The binder covers a patch of its target, a glyoxalase-like domain-containing protein, where a helical stretch meets neighbouring loops and strands. The binder itself is a 65-residue miniprotein with three helices. All structures and binding outcomes here are computed, and none has been measured.

Target sequence: MTETNEPAETAETADTPRTAETPAPATPAPLHWKLVIDCANPQSQADFWAAALHYAVEDNSAFIERLLELGAVPREAVVEFHARLAFRDLVAVRHPDDPYDQDSGTGLGRRLLFQRVPEAKTGKNRLHLDLHPAAGEREGEVERLERLGASVLRRVKEPGGEWVVMADPEGNEFCVQ

Starting binder: GPPTEADIRLYKDVSRMIANFHELNGFRGMTDQEVIDSASDSFKGSDEHRQAWRRILEEEFERSR

The predicted pose of the binder on its target:
């Protein structure tokens, strides 16, 4: 019995050469990322979010001391923050259990990096954090966050759940679930 | 006078730290060249040492690419 064979459309001509004749690459490692948040005041933003998340403010002071020793950074780029040297325009907070670079203090895991920019916030943010307190702890966390300088924007109750929409001290929206 | 071996070692160490920090954080959105220029322009030593420092900075950023 003859079978009608239509020539398979060659995968080599449809794709790049690397996919047709070479072994498929192993699954690529997931990308590492950090969240960068533009702001007017990186120091106060870092303090709020470190306290909010129970994260650590990164300590760049040893690195800054090395830069000043050589004269590799202008004095105007350095301020005092928590009784140590810090960059004026860039402060990050990191998860305390994650690894960090001991030379610079830079976190190598979960991080928020606050970057000073001249532009004021306009409009609603299109990204936000959801904070997940333990069951039954939502209202206590909302009160704690208000004492840190956040504001409640609205309380939401829907069939899918309840949460509180808040703003940080610079008006960045986030949710407490 | 010209940079000593200790000077060169210091310049290499700090340059590596600068390049690594810029890679991990991004100095206020500056390009590699802008970081090199800013660090070199801040240098307070003699022109001879500043030029040696600048060359080492450039080499270290090239290695990090």
């Amino acid at each position: 019995m003859t079978e009608t064979n239509e020539p398979a459309e060659t995968a080599e001509t449809a794709d790049t050469p690397r996919t047709a004749e070479t072994p498929a690459p192993a699954t690529p490692a997931p990308l590492h990322w950090k969240l960068v948040i533009d702001c007017a005041n990186p120091q106060s933003q870092a303090d709020f979010w470190a306290a909010a998340l129970h994260y650590a403010v990164e300590d760049n002071s040893a690195f800054i001391e090395r830069l000043l020793e050589l004269g590799a950074v202008p004095r105007e780029a350095v301020v005092e923050f928590h009784a140590r040297l810090a960059f004026r325009d860039l402060v990050a907070v990191r998860h305390p259990d994650d690894p960090y670079d001991q030379d610079s203090g830079t976190g190598l895991g979960r991080r928020l990096l606050f970057q000073r920019v001249p532009e004021a916030k306009t409009g609603k943010n299109r990204l936000h954090l959801d904070l997940h307190p333990a069951a039954g702890e939502r209202e206590g966390e909302v009160e704690r966050l208000e004492r840190l300088g956040a504001s409640v924007l609205r309380r939401v109750k829907e069939p899918g759940g309840e949460w509180v929409v808040m703003a940080d001290p610079e008006g960045n929206e986030f949710c407490v679930q | 006078g010209p940079p000593t071996e200790a000077d060169i070692r210091l310049y290499k160490d700090v340059s590596r730290m600068i390049a690594n920090f810029h890679e991990l954080n991004g100095f206020r959105g500056m390009t590699d060249q802008e970081v090199i220029d800013s660090a070199s322009d801040s240098f307070k030593g003699s022109d001879e040492h500043r030029q040696a420092w600048r060359r080492i900075l450039e080499e270290e950023f090239e290695r990090s690419r």

Each candidate makes substitutions in the parent sequence, the best binder so far, and is compared with it.

What happens with L24V in helix 1 and F27Y in the following loop?

Result: Predicted affinity falls. The shorter V24 keeps the backbone hydrogen bond to target K34 and packing on T106, but no longer reaches L108. Y27 trades target F87 for L90. Either lost contact could account for the decline.

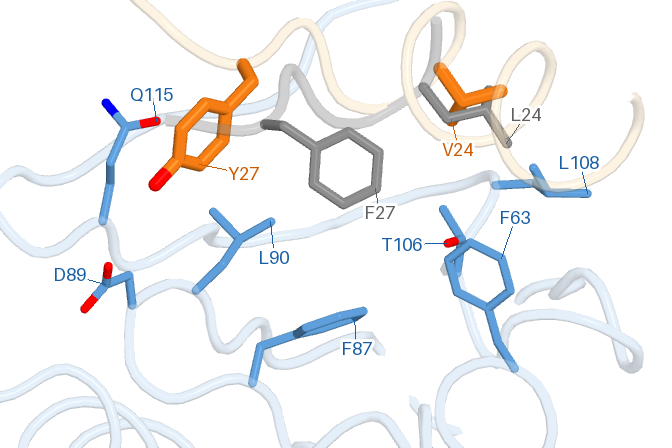
L24V and F27Y near target F87, L90, T106 and L108, with old side chains gray, new ones orange and target residues blue. Throughout, dashed lines are the polar contacts of just the one model drawn; the description keeps to bonds found in a majority of the models.

How do I18Q and F21V, both in helix 1, affect the design?

Result: Predicted binding is greatly reduced, with no reliable pose. In the parent, I18 rests on target F63 and L67, and F21 on F63, F87 and S104. Making one polar and the other small probably strips this largely hydrophobic patch of its cover.

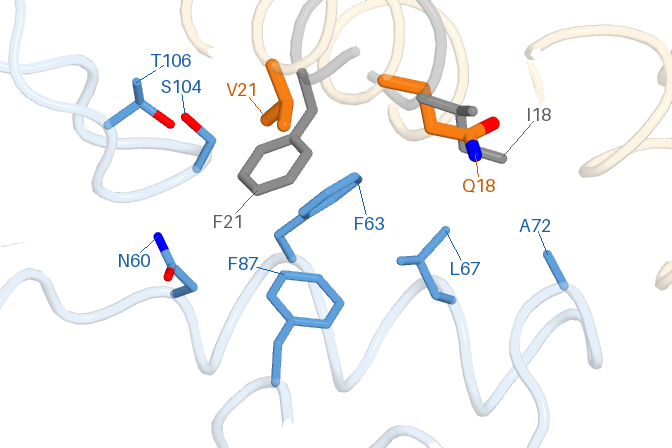
I18Q and F21V near target F63, L67 and F87.

What about L24M with the loop substitution G26F?

Result: The candidate underperforms in silico. Where glycine hardly met the target, F26 packs on V73, P74, A77 and F87, but the binder shifts. M24 loses target K34 and L108, binder F21 leaves F63 and F87, and binder N25 loses its hydrogen bond to T106. The new packing apparently cannot repay these losses.

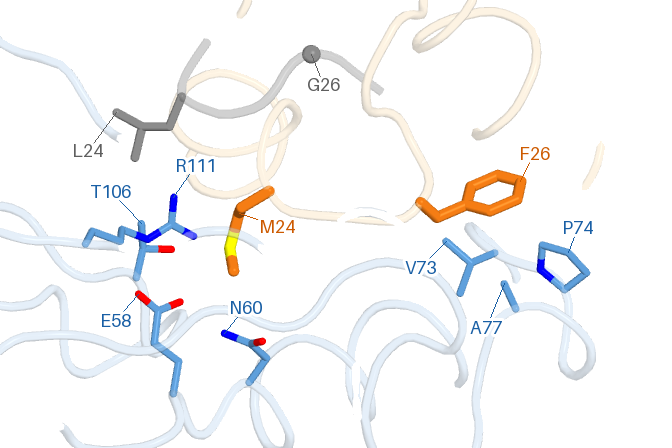
L24M and G26F near target V73, P74 and T106, with the old binder laid onto the new pose.

How does the binder fare with Y11R in helix 1 and F43R in the loop after helix 2?

Result: Predicted affinity falls sharply, and the binder cannot be placed with confidence. Both original rings pack on target L70, and F43 also forms a backbone hydrogen bond with G71. Charged side chains are likely poor replacements around that leucine.

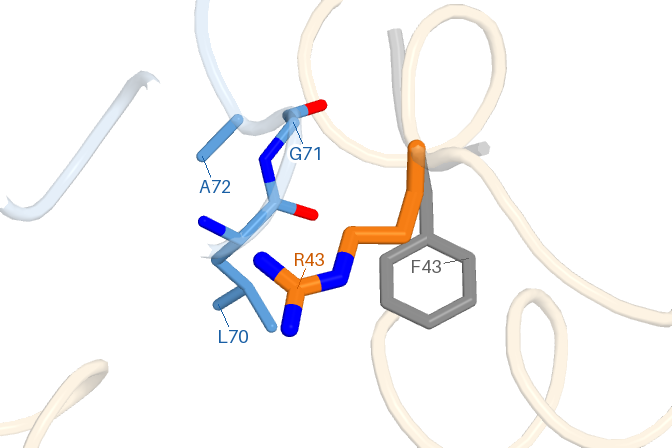
F43R near target L70, G71 and A72, with the candidate laid onto the parent's pose.

What follows from K44R in that loop and S64R in helix 3?

Result: Predicted binding is essentially unchanged. Lysine and arginine at 44 both only graze target L70 and G71, and position 64 makes no lasting contact either way. The parent is kept.

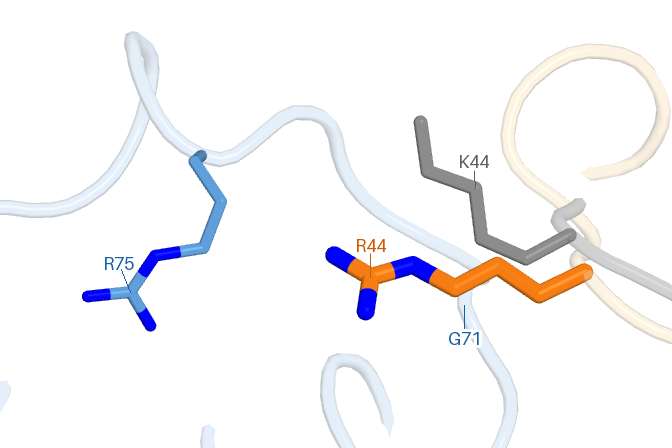
K44R near target G71 and R75.

What is the effect of M17L in helix 1 with R28E in the following loop?

Result: The candidate is predicted to bind more weakly. L17 packs on target F63 and D103 as methionine did. R28 formed a salt bridge with target D89, whereas E28 puts like charges together. Repulsion is plausible, though the leucine may also contribute.

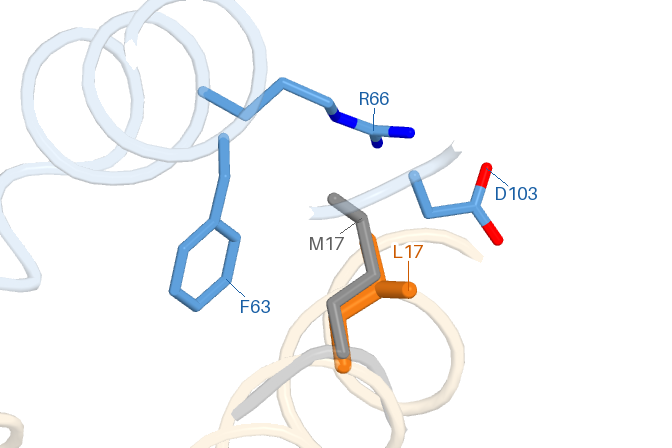
M17L near target F63, R66 and D103.

How does M17E perform alongside K44R?

Result: Predicted binding is reduced. E17 keeps target F63 and gains a salt bridge to R66, but sits near the negative D103. R44 now hydrogen bonds to the backbone of target L68 and L70. Since K44R appeared harmless earlier, the acid beside D103 is the likelier cause.

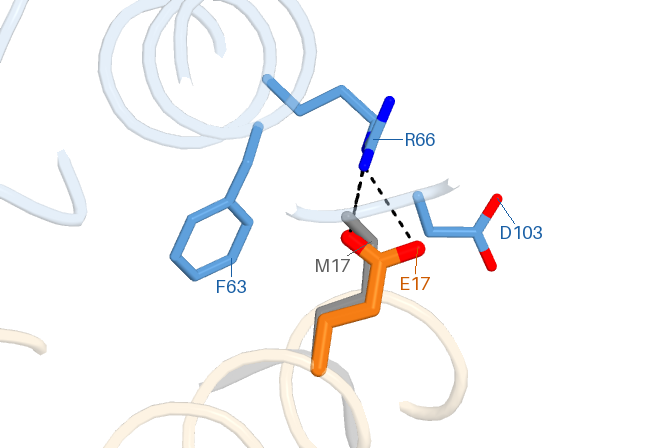
M17E near target F63, R66 and D103.

What do V14W and L24Q do to helix 1?

Result: Predicted affinity drops steeply, and no dependable pose emerges. V14 lay against target L70, where tryptophan may be too bulky. Glutamine puts a polar group where L24 packed on target T106 and L108. Their effects cannot be separated.

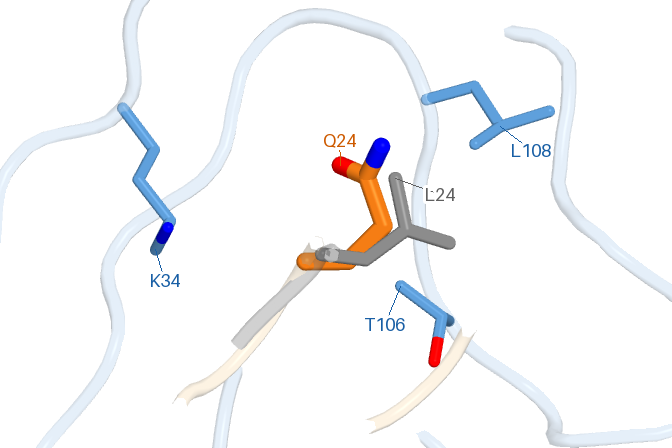
L24Q near target K34, T106 and L108.

What happens when Y11N is paired with F27L?

Result: The pair is predicted to weaken binding greatly. N11 still touches target L70, but offers far less nonpolar surface than tyrosine. L27 loses the contact with target F87 and only brushes L90 and Q115. One or both aromatic rings seem important.

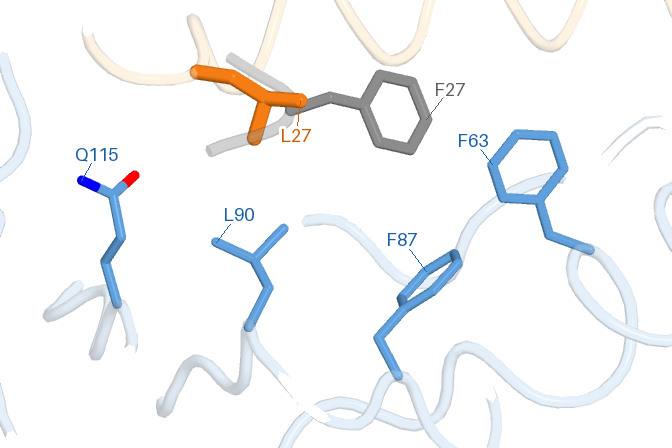
F27L near target F87, L90 and Q115.

How does M17Q fare with R28G?

Result: Predicted binding is improved, and this becomes the parent sequence. Q17 keeps the packing on target F63 and D103 and adds a hydrogen bond to R66. A neutral amide can plausibly engage the arginine without repelling the aspartate. G28 gives up the salt bridge to target D89, while binder F21 gains L90. Either substitution could be responsible.

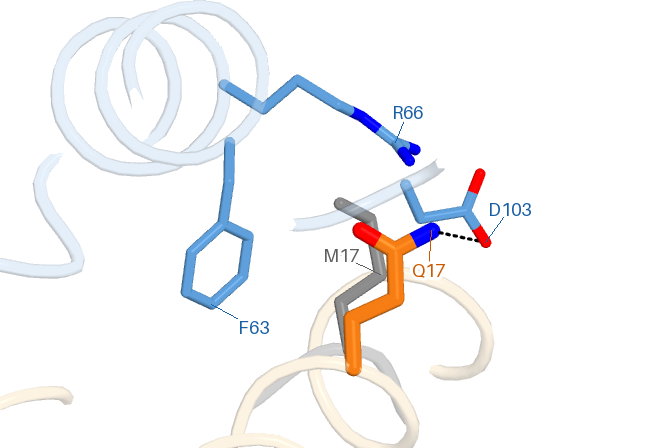
M17Q near target F63, R66 and D103.

What comes of D13P in helix 1 and S42K in helix 2?

Result: Predicted affinity falls. S42 nestled against target A72 and V73, but K42 merely skims G71, and binder A39 loses A72 too. Lysine may be too large here. D13 had little target contact, but proline could disturb its helix.

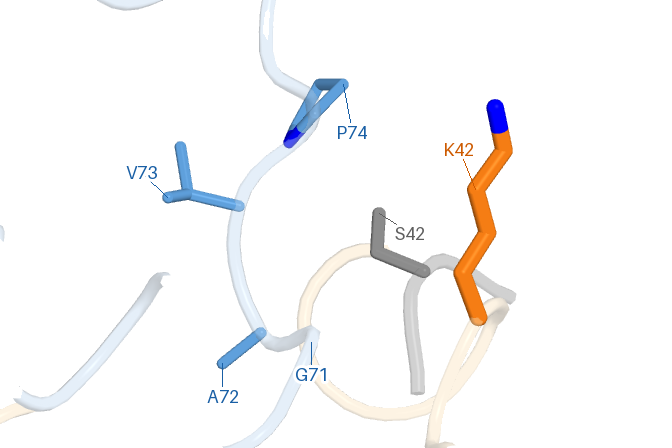
S42K near target G71, A72 and V73.

And D13S together with E34Q in helix 2?

Result: Predicted affinity stays about level, and the parent is retained. S13 drops a marginal contact with target R66, and binder position 34 has no steady contact before or after. Both appear peripheral.

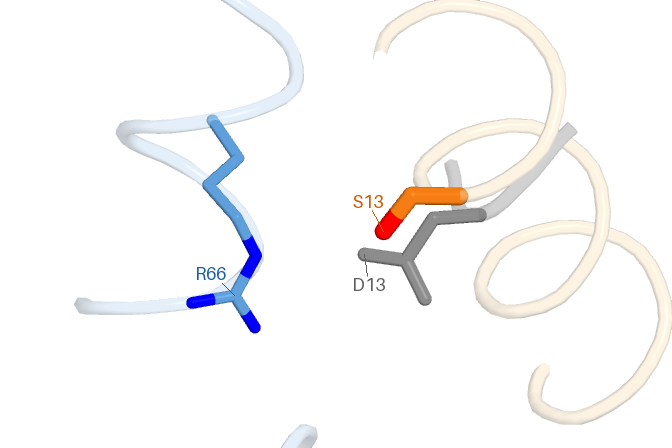
D13S near target R66.

How does helix 1 respond to Q17Y and N25Y?

Result: The candidate is predicted to bind far more weakly and has no trustworthy pose. Q17 hydrogen bonded to target R66, and N25 to T106 and R111. Large rings probably cannot reproduce these amide bonds and may crowd the interface.

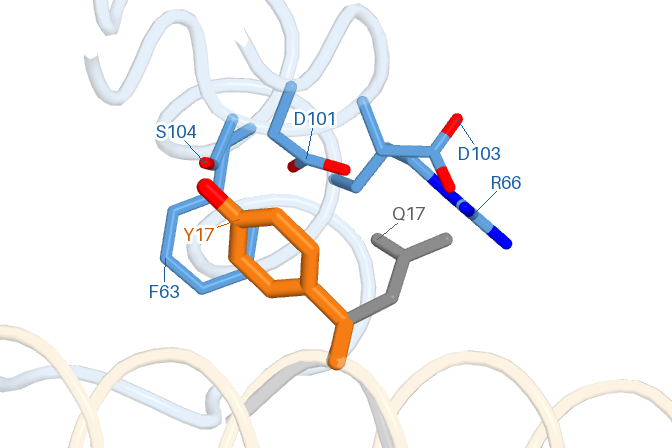
Q17Y near target F63, R66 and D103, with the candidate laid onto the parent's pose.

What is the outcome of I18L with F21Y?

Result: This candidate underperforms in silico. L18 retains target F63 and L67. Y21 keeps F63 and F87 but loses L90 and S104, and binder N25 also loses L90. The added hydroxyl may fit poorly, though leucine's different branching could matter too.

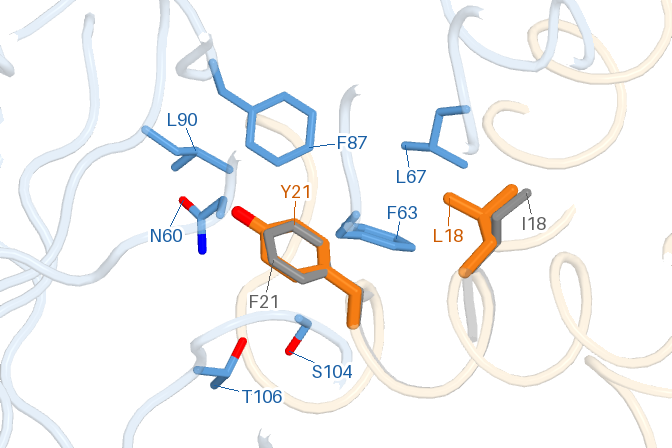
I18L and F21Y near target F63, F87, L90 and S104.

What happens with Q17L and G28R?

Result: Predicted binding is reduced. R28 restores the salt bridge to target D89, while L17 keeps F63 and D103 but cannot hydrogen bond to R66. This suggests that the salt bridge is worth less than glutamine at 17, or that glycine suits the loop better.

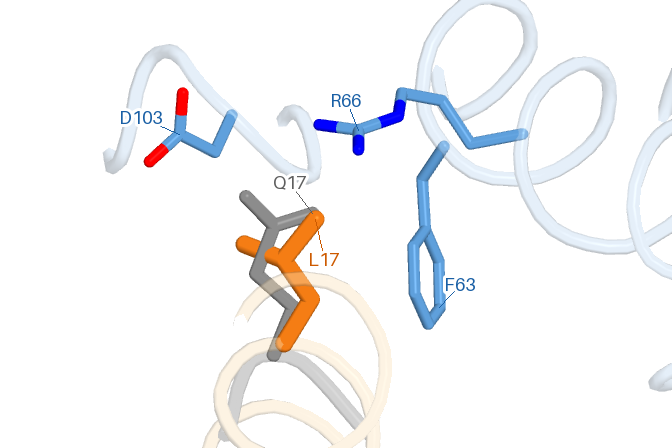
Q17L near target F63, R66 and D103.

How do L10Q in helix 1 and S38R in helix 2 perform?

Result: Predicted affinity rises, and both substitutions enter the parent sequence. R38 packs on target P74, which serine scarcely reached. Position 10 stays at the fringe of target L70, and binder Q17 loses its packing on D103. The arginine's reach is a plausible, though not isolated, source of the gain.

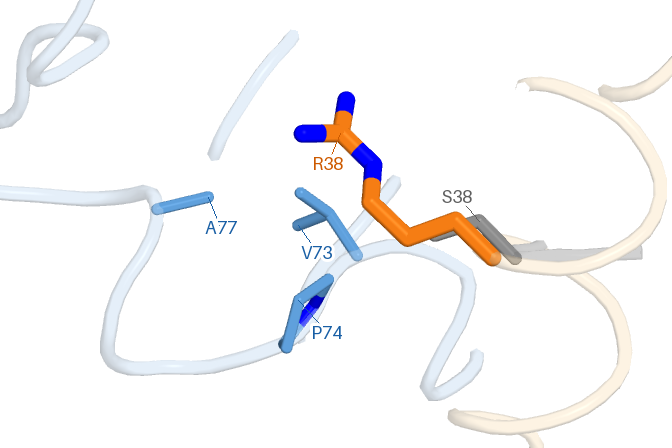
S38R near target V73, P74 and A77.

What do Y11M and L24P bring to helix 1?

Result: Predicted binding is severely reduced, leaving the pose uncertain. Methionine removes the ring that lay on target L70. Proline lacks a backbone NH and tends to distort helices, so it may upset the contacts L24 made with target K34, T106 and L108.

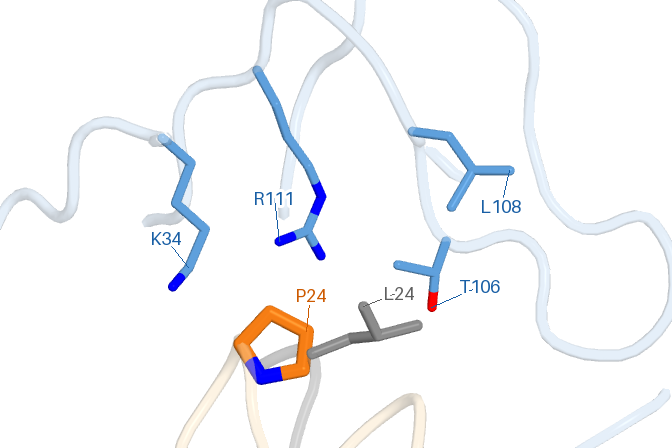
L24P near target K34, T106 and L108.

How does the design respond to Q10R in helix 1 and W53F in helix 3?

Result: The pair is predicted to strengthen binding and is carried forward. R10 packs on target L70, which glutamine only grazed. The smaller F53 keeps target A72 but releases L70. Binder S42 trades packing on V73 for hydrogen bonds to the backbone of target G71 and V73, and binder K44 gains a backbone hydrogen bond with L70. The smaller ring may let the binder settle closer, though neither substitution was tried alone.

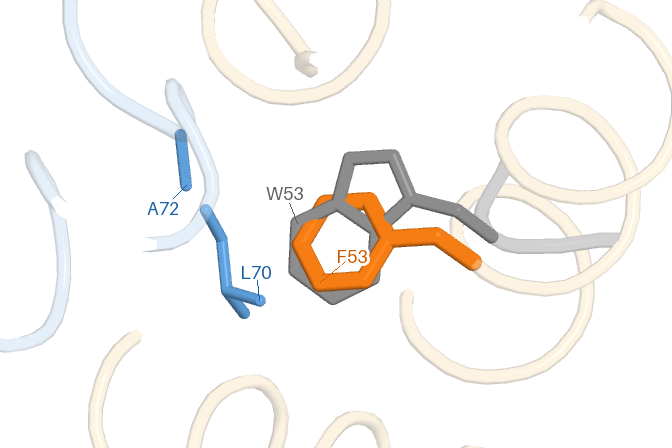
W53F near target L70 and A72.

That candidate is the best overall. It carries L10R, M17Q, R28G, S38R and W53F relative to the start, is predicted to bind much more tightly, and has a confidently modelled interface.

Final binder: GPPTEADIRRYKDVSRQIANFHELNGFGGMTDQEVIDRASDSFKGSDEHRQAFRRILEEEFERSR

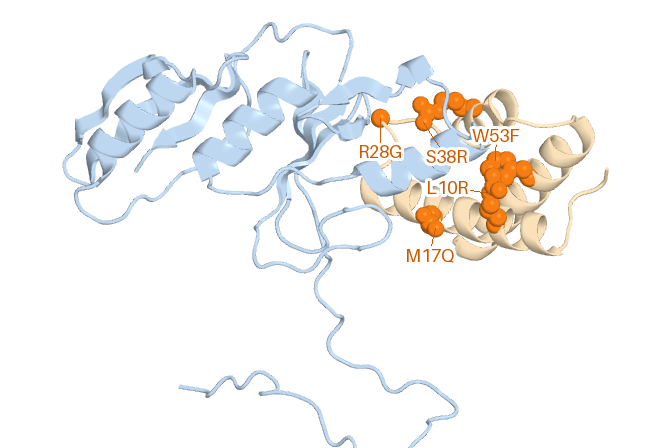
The final complex, with the target pale blue, the binder pale orange and side chains that differ from the start as orange spheres.

The predictions favor a binder that covers this target's hydrophobic patches with closely fitting side chains. Around target L70, they favor aromatic Y11 and F43, compact V14 and the long chain of R10. Over target F63, L67, F87 and L90, they favor I18, F21 and F27, with L24 reaching target T106 and L108.

At the polar edges, they favor neutral amides: Q17 for target R66, and N25 for target T106 and R111. Along the target stretch from L68 to P74, they favor small A39 and S42, packing from R38 and F53, and hydrogen bonds to the target backbone from binder positions 42 to 44. The salt bridge to target D89 appears dispensable.

Since every substitution was tried in a pair, the cautions are inferences. The predictions argue against acids beside target D89 or D103, proline in helix 1, added bulk at binder positions 14, 25, 26 or 42, and smaller or more polar replacements for the main hydrophobic contacts.